Antibody Fv variants at the surface of YtrA

The target was the HTH-type transcriptional repressor YtrA, with the sequence: MLLDTSGMKPIYIQIAEWIEAEILNGNFLPHDKVYSQYTLADMFTINPATAAKGLTLLAEEDILYSKRGLGKFVTPEAKEIIMDRRKNQTLKQLLEDVVIEAEQLKVDEQELMQLLQETIAKRKGRK

The starting Fv, numbered sequentially within VH and VL, was: VH: QVQLVQSGAEVKKPGASVKVSCKAFGYNFTKRNIHWVRQAPGQGLEWVGWILPSSGLTNYAQKFQGRVTMTRDTSISTAYMELSRLRSDDTAVYYCARYDGKEFLSFIWGQGTMVTVSS VL: DIQMTQSPSSVSASVGDRVTIACRASESISDFLNWYQQRPGKAPQLLIYAANELKSGVPSRFSGSGSGTDFTLTINSLQPEDFATYYCQQAYSKRYTFGGGTKLEIK

Co-folded model of the target and the binder:
């Protein structure tokens, strides 16, 4: 895993996002136990308190739940929540950034739509 | 602490619609799903669906698909459930609920809203 | 959806009796089963979570057992306040389902 230590995004957020990606990829299924704060701290060479903050963030968002001091586990609705949030927040922010850059480069709407269509077509042709 | 407070009882005629509110206190309303569960008099509990307040994403039980609409207003931490084309068998207490977050996958419940559908 | 079947639908019993209520899931739900108590006019109250864990403040005369598809709630030495309706609920899938309920009545 590649942590960004540049200060643009807190480490505990990056841990949370990594766990979310593992859920989306099917590496953690509903009711699977995720790594403990101590295992995450060892894996990523970070403070256990930082890893715990990432786990707590996910538990507060109904992505993880706790079970009698046995650790944290994936909720049955986790994948749907994560997909929705990324579509409606992350994708929206990326689209805003694309529009801002296009405005700065004087790319008009028609040209921008064409570039997007070409990009989509390229992705569909990739093996 | 964490509390869900629902709107008051409603009396409606068949064919009308009802909109029940559920105001959340003591936590970040946008972070957790709000579930709706109903119970007709003398009958068992029936899950209606959930809404994710941050985006408005919903998941409805098949029985209610097409008649139920769940919405929210994040500025006042309030979720809504609207049921249309009411019938007498929609007479029930309607509960909102969210995960406890402390004890497994259990719910914290609102006080319930009685909806009576009669001519 | 996972179907939850409770039996019996009602039980008549006396104060001091032992009562057992059964709940069956249509497919395995591991130990992801909750038991609720509901008194008339009140919202359901959690008694037992994870099949056999008592919620804080619930009397020890209540116990739960089972895993997979077959679960039981046992009430030892019934008290007057225990006459209520009991529901099981699976928490395994995102589309939650409840049992039909068991009404516990005074004999």
């Amino acid at each position: 895993m590649l942590l960004d230590t540049s200060g643009m995004k807190p480490i505990y957020i990056q841990i949370a996002e990594w766990i979310e990606a593992e859920i989306l990829n099917g590496n953690f299924l509903p009711h699977d136990k995720v790594y403990s704060q101590y295992t995450l701290a060892d894996m990523f060479t970070i403070n256990p308190a930082t890893a715990a903050k990432g786990l707590t963030l996910l538990a507060e968002e109904d992505i993880l739940y706790s079970k009698r001091g046995l650790g944290k586990f994936v909720t049955p609705e986790a994948k749907e929540i994560i997909m929705d949030r990324r579509k409606n927040q992350t994708l929206k922010q990326l689209l805003e950034d694309v529009v801002i850059e296009a405005e700065q480069l004087k790319v008009d709407e028609q040209e921008l739509m064409q570039l997007l269509q070409e990009t989509i077509a390229k992705r569909k042709g990739r093996k | 602490q964490v509390q869900l407070v629902q709107s008051g009882a409603e009396v409606k005629k068949p064919g009308a619609s009802v909109k029940v509110s559920c105001k959340a206190f003591g936590y970040n309303f946008t972070k957790r799903n709000i579930h709706w569960v109903r119970q007709a008099p003398g009958q068992g509990l029936e899950w209606v669906g959930w809404i994710l307040p941050s985006s408005g994403l919903t998941n409805y039980a098949q029985k209610f698909q097409g008649r139920v609409t769940m919405t929210r207003d994040t500025s006042i931490s309030t979720a809504y459930m609207e049921l249309s084309r009411l019938r007498s068998d929609d007479t029930a207490v309607y509960y909102c609920a969210r995960y406890d977050g402390k004890e497994f996958l259990s719910f914290i419940w609102g006080q319930g809203t009685m909806v009576t559908v009669s001519s | 959806d996972i179907q939850m079947t409770q039996s019996p639908s009602s039980v008549s019993a006396s104060v001091g009796d032992r009562v057992t209520i059964a709940c069956r899931a249509s497919e395995s739900i591991s130990d992801f089963l909750n038991w609720y108590q509901q008194r008339p006019g009140k919202a359901p109250q959690l008694l037992i979570y994870a099949a056999n864990e008592l919620k804080s403040g619930v009397p020890s005369r209540f116990s739960g057992s089972g895993s997979g598809t077959d679960f039981t709630l046992t009430i030892n030495s019934l008290q007057p306040e225990d006459f209520a309706t009991y529901y099981c609920q699976q928490a395994y899938s995102k589309r939650y389902t409840f049992g039909g309920g068991t009404k516990l009545e005074i004999k």

All structures and all shifts in binding described here were computed predictions, and none was checked by experiment.

The first variant combined VH N33I, F104G and L105P and ranked better than the start, becoming the current lead. In CDR-H1, VH Ile33 kept the backbone hydrogen bond to target Asp62 and added nonpolar contact with target Glu77 and Ile81. In CDR-H3, VH Phe104 had rested against target Tyr65 and Lys67, whereas glycine formed a main-chain hydrogen bond with target Ser66, perhaps because it let the loop approach more closely. VH Pro105 preserved the leucine's contact with target Tyr65. The three contributions could not be separated.

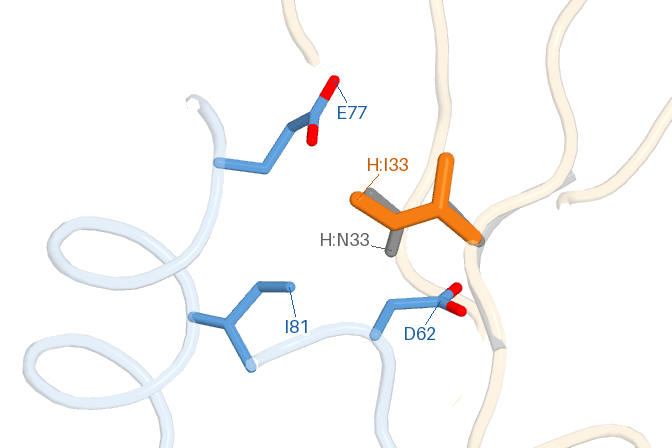
VH N33I beside target Asp62, Glu77 and Ile81, with the old side chain gray, the new one orange and target residues blue. In every panel, a dashed line is a polar contact in that particular model; the description keeps to bonds found in a majority of the models.

VH R32H and I33N with VL F32L ranked far worse than the current lead. The variant could not be placed reliably on the target, so its contacts were unknown. In the lead, VH Arg32 formed a salt bridge with target Asp62 and hydrogen bonds to the backbone of target Ala59 and Glu60, which a shorter, mostly neutral histidine would probably struggle to reproduce.

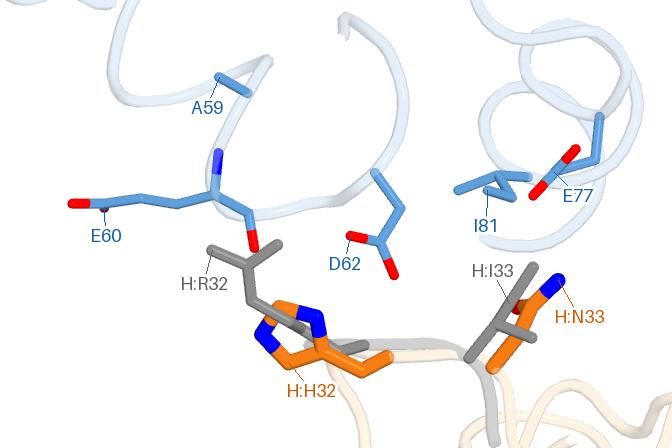
VH R32H and I33N with target Ala59, Glu60, Asp62, Glu77 and Ile81.

Pairing VH I33N with VL Y96W also ranked far worse, again without a dependable model of the complex. Both original residues met target Glu77, VH Ile33 by packing and VL Tyr96, in CDR-L3, by a hydrogen bond. Asparagine is more polar than isoleucine and tryptophan lacks the tyrosine hydroxyl, so both contacts may have suffered.

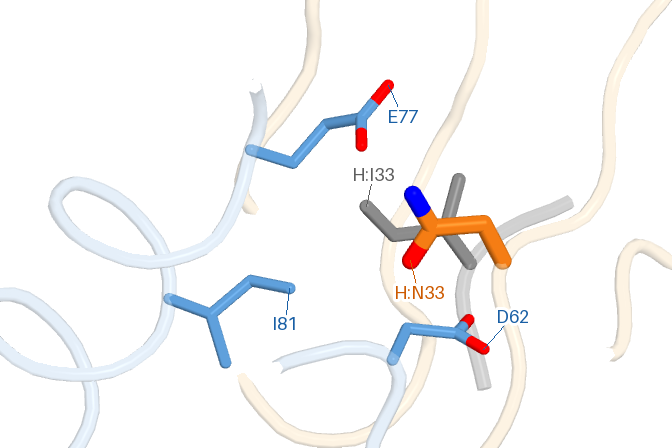
VH I33N, laid onto the earlier design's pose, near target Asp62, Glu77 and Ile81.

A variant carrying VH I33N, Y99L and G104D ranked far worse. No trustworthy binding arrangement emerged to explain this. VH Tyr99 had lain against target Asp62 and hydrogen-bonded to target Glu77, a bond that a leucine side chain cannot make, and aspartate may have disturbed the close approach of VH Gly104 to target Ser66.

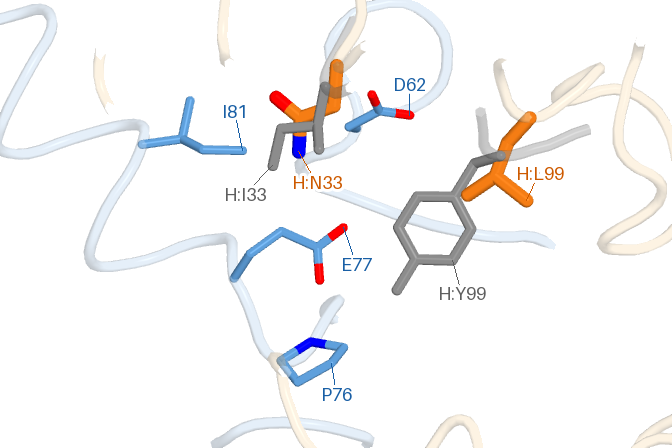
VH I33N and Y99L with target Asp62, Pro76, Glu77 and Ile81.

With VH G101N and VL F32L, the design ranked better, and both changes were carried forward. VH Gly101 in CDR-H3 had only grazed target Ser66. Asparagine paired with that residue backbone to backbone, hydrogen-bonded to the main chain of target Leu64 and lay against target Tyr65. A small amide suits the exposed polar groups of such a strand. VL Leu32 simply retained the phenylalanine's contact with target His31, so the new strand contacts offered a plausible explanation, although neither change was tested alone.

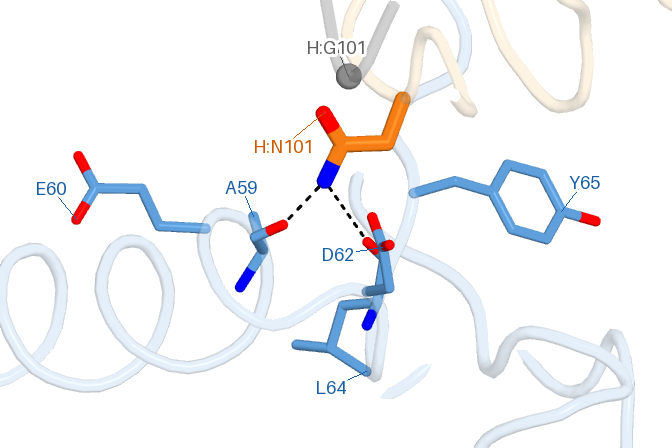
VH G101N among target Ala59, Glu60, Asp62, Leu64 and Tyr65.

VH Y99H together with VL E53N ranked better and became the current lead. In the preceding lead's model, VH Tyr99 touched target Asp62 but no longer bonded to target Glu77. The smaller histidine ring made both contacts. VL position 53, in CDR-L2, only brushed target Leu70 before and after. Elsewhere, VH Asn101 exchanged its bond to target Leu64 for one to Asp62, and VL Tyr49 came against target Lys67, so the gain may have reflected several small adjustments.

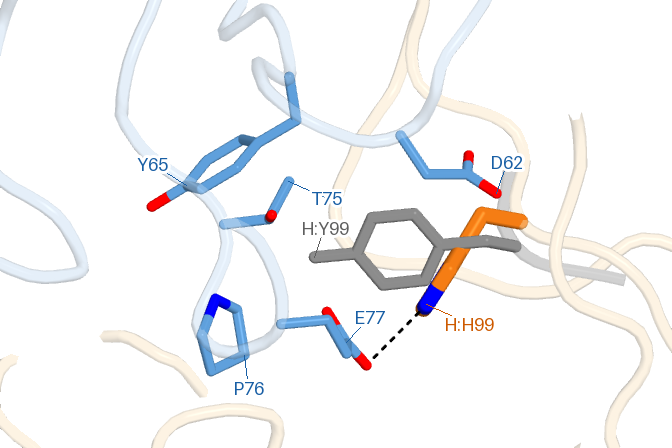
VH Y99H with target Asp62, Tyr65, Thr75, Pro76 and Glu77.

The combination of VH I33N with VL K94S and Y96L ranked far worse. VH Asn33 kept the backbone bond to target Asp62 but lost the packing against target Glu77 and Ile81. VL Ser94 still touched target Pro76 and Glu77, without the lysine's salt bridge to Glu80. VL Leu96 made no lasting contact, and the bond from VH His99 to target Glu77 also disappeared, leaving this acidic helix with fewer polar partners.

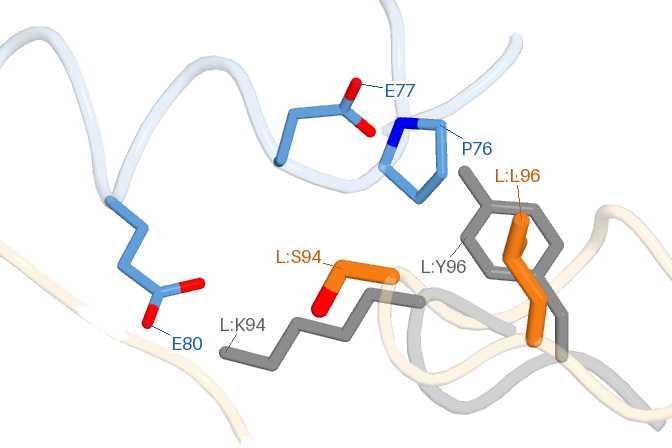
VL K94S and Y96L facing target Pro76, Glu77 and Glu80.

When VH I33N, K102S and G104D were introduced, the variant ranked far worse. The packing of VH Ile33 was again lost. VH Ser102 gained a backbone hydrogen bond to target Ser66, but VH Asp104 gave up the glycine's main-chain pairing there and scarcely reached target Arg68. The disruption spread to unchanged residues: VH Arg32 lost its salt bridge to target Asp62, VH Trp50 its contact with target Glu80, and VH His99 its bond to target Glu77.

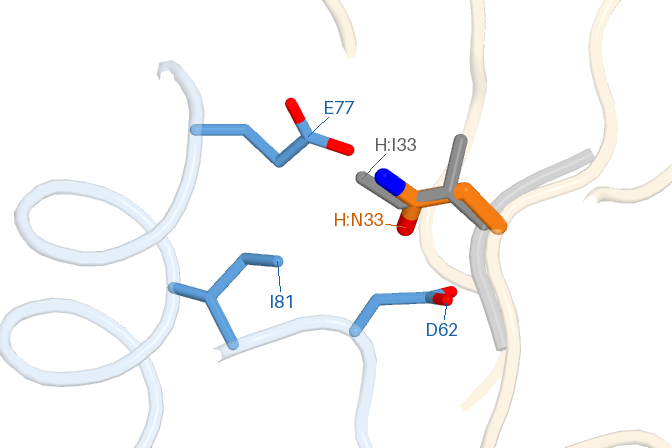
VH I33N next to target Asp62, Glu77 and Ile81.

The changes VH S55N, N59R and H99N ranked worse as a set. In CDR-H2, VH Asn55 kept the hydrogen bond to target Asp84, and VH Arg59 replaced a hydrogen bond to target Glu80 with packing and a salt bridge. VH Asn99 reproduced the histidine's contacts with target Asp62 and Glu77. The contacts therefore did not explain the decline.

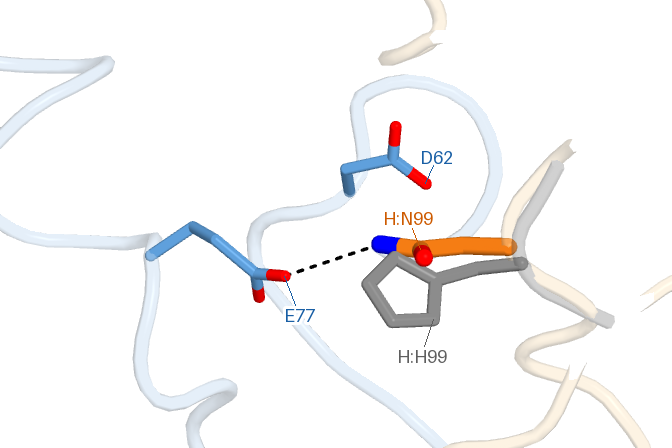
VH H99N with target Asp62 and Glu77.

VH L57K with H99K left the ranking essentially unchanged, and the current lead was retained. VH Lys57 in CDR-H2 lay along target Glu80 and Asp84 as leucine had, adding a salt bridge to Glu80. VH Lys99 formed a salt bridge with target Glu77 but no longer packed against Asp62. The cost of taking these charges out of water may have offset their attraction.

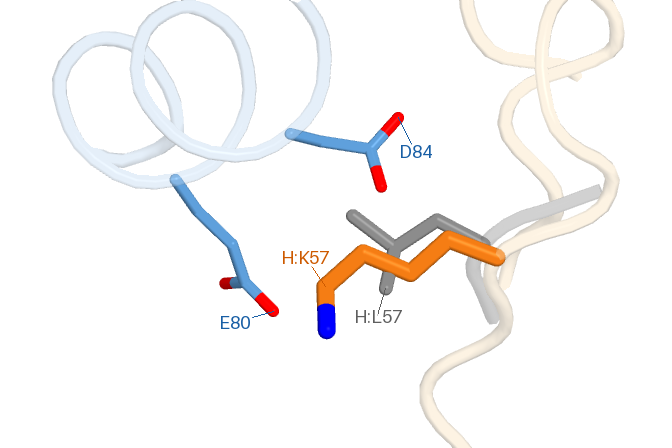
VH L57K alongside target Glu80 and Asp84.

A variant with VH N101P and VL A91H and Y96W ranked far worse. VH Asn101 had linked target Ala59, Asp62, Tyr65 and Ser66. Proline, which has neither a backbone NH nor a polar side chain, held none of them, and VH Gly104 also lost its bond to target Ser66. VL Trp96 did not maintain the tyrosine's hold on target Glu77, while VL position 91 remained at the fringe of the interface.

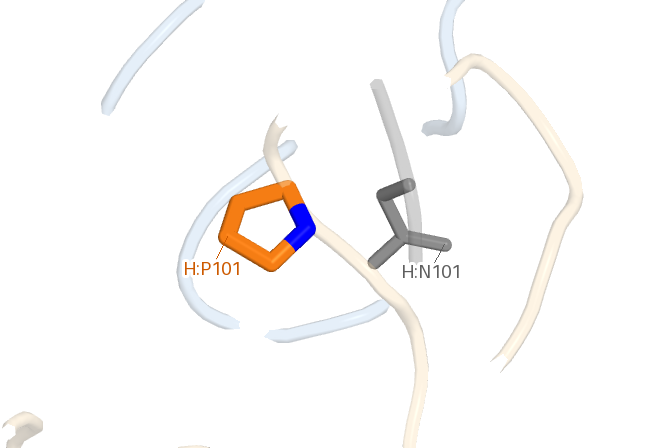
VH N101P, with the old binder laid onto the new pose and no target residue near enough to be drawn.

Combining VH N101R with VL Y96L gave a design that ranked worse. VH Arg101 lay against target Ala59 and Tyr65 and formed salt bridges with Asp62 and Glu77, but lacked the asparagine's bonds to the target backbone. VL Leu96 had no stable contact, VH His99 lost its bond to target Glu77, and VH Trp50 no longer packed against that helix. The added charge apparently did not compensate.

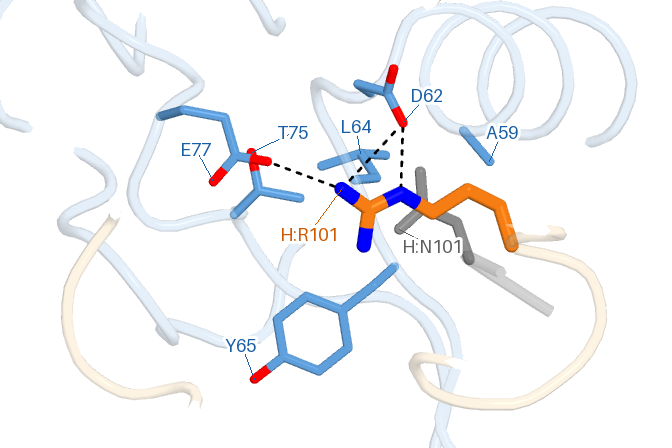
VH N101R among target Ala59, Asp62, Leu64, Tyr65, Thr75 and Glu77.

VH N28T with VL K94Y and Y96I ranked worse. VH position 28 had no persistent contact in either form. VL Tyr94 covered target Pro76, Glu77 and Glu80, but offered Glu80 a hydrogen bond in place of a salt bridge. VL Ile96 lost both the bond and the packing at target Glu77, suggesting that hydrophobic bulk was no substitute for tyrosine there.

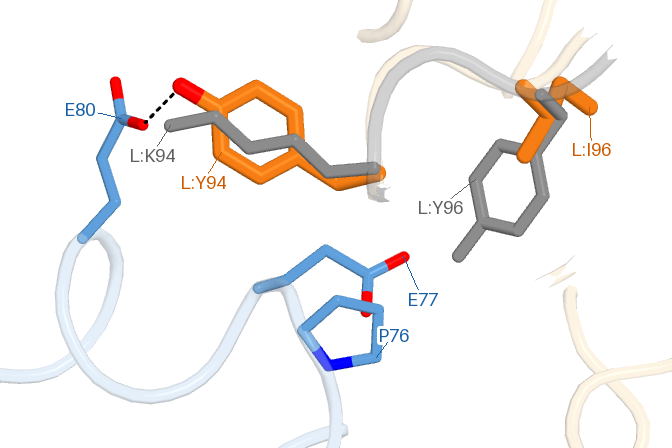
VL K94Y and Y96I with target Pro76, Glu77 and Glu80.

In CDR-L1, VL D31R and L32Y together ranked worse. VL Asp31 had formed a salt bridge with target Lys67, whereas arginine, sharing the lysine's charge, found no steady partner. VL Tyr32 kept the contact with target His31, but VL Ala50 lost its contact with target Lys67. Reduced engagement of that lysine was a likely cause.

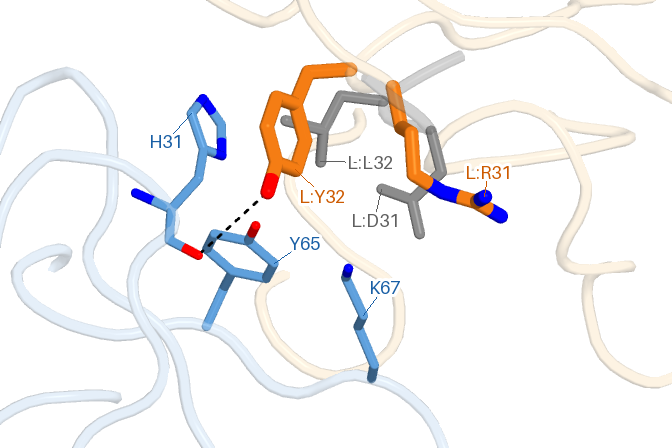
VL D31R and L32Y near target His31, Tyr65 and Lys67.

The best design overall carried VH N33I, Y99H, G101N, F104G and L105P with VL F32L and E53N. It ranked far better than the start, and its interface was predicted with moderate confidence. Its sequence was: VH: QVQLVQSGAEVKKPGASVKVSCKAFGYNFTKRIIHWVRQAPGQGLEWVGWILPSSGLTNYAQKFQGRVTMTRDTSISTAYMELSRLRSDDTAVYYCARHDNKEGPSFIWGQGTMVTVSS VL: DIQMTQSPSSVSASVGDRVTIACRASESISDLLNWYQQRPGKAPQLLIYAANNLKSGVPSRFSGSGSGTDFTLTINSLQPEDFATYYCQQAYSKRYTFGGGTKLEIK

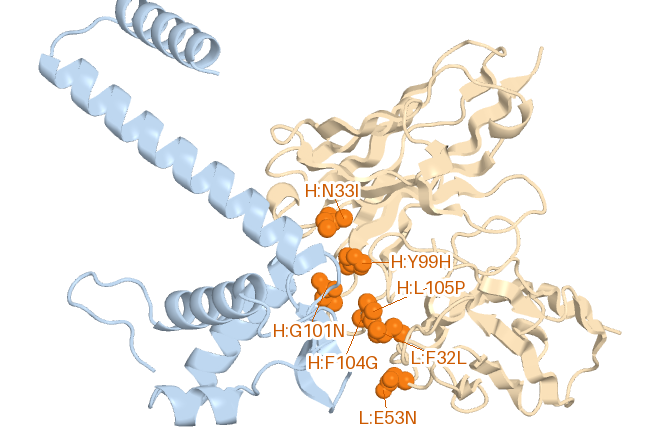
The whole final complex, with YtrA pale blue, the Fv pale orange and side chains that differ from the start as orange spheres.

Against the target helix bearing Glu77, Glu80 and Ile81, the predictions favored a hydrophobic isoleucine at VH 33, hydrogen-bond donors at VH 99 and VL 96 (histidine and tyrosine), and lysine at VL 94. Along the target strand around Ser66, they favored compact residues able to pair with the backbone, VH Asn101 and Gly104, with VH Pro105 against target Tyr65. The best design also retained the charge pairs of VH Arg32 with target Asp62 and VL Asp31 with target Lys67.

The predictions disfavored returning VH 33 to asparagine, replacing VL Tyr96, placing proline or arginine at VH 101 or aspartate at VH 104, and reversing the charge at VL 31. Because changes always came in groups, these preferences remained inferences. Although much of the site was acidic, no variant that added a salt bridge to it ranked better, and predicted binding appeared to benefit more from close packing and well-placed hydrogen bonds than from extra positive charge.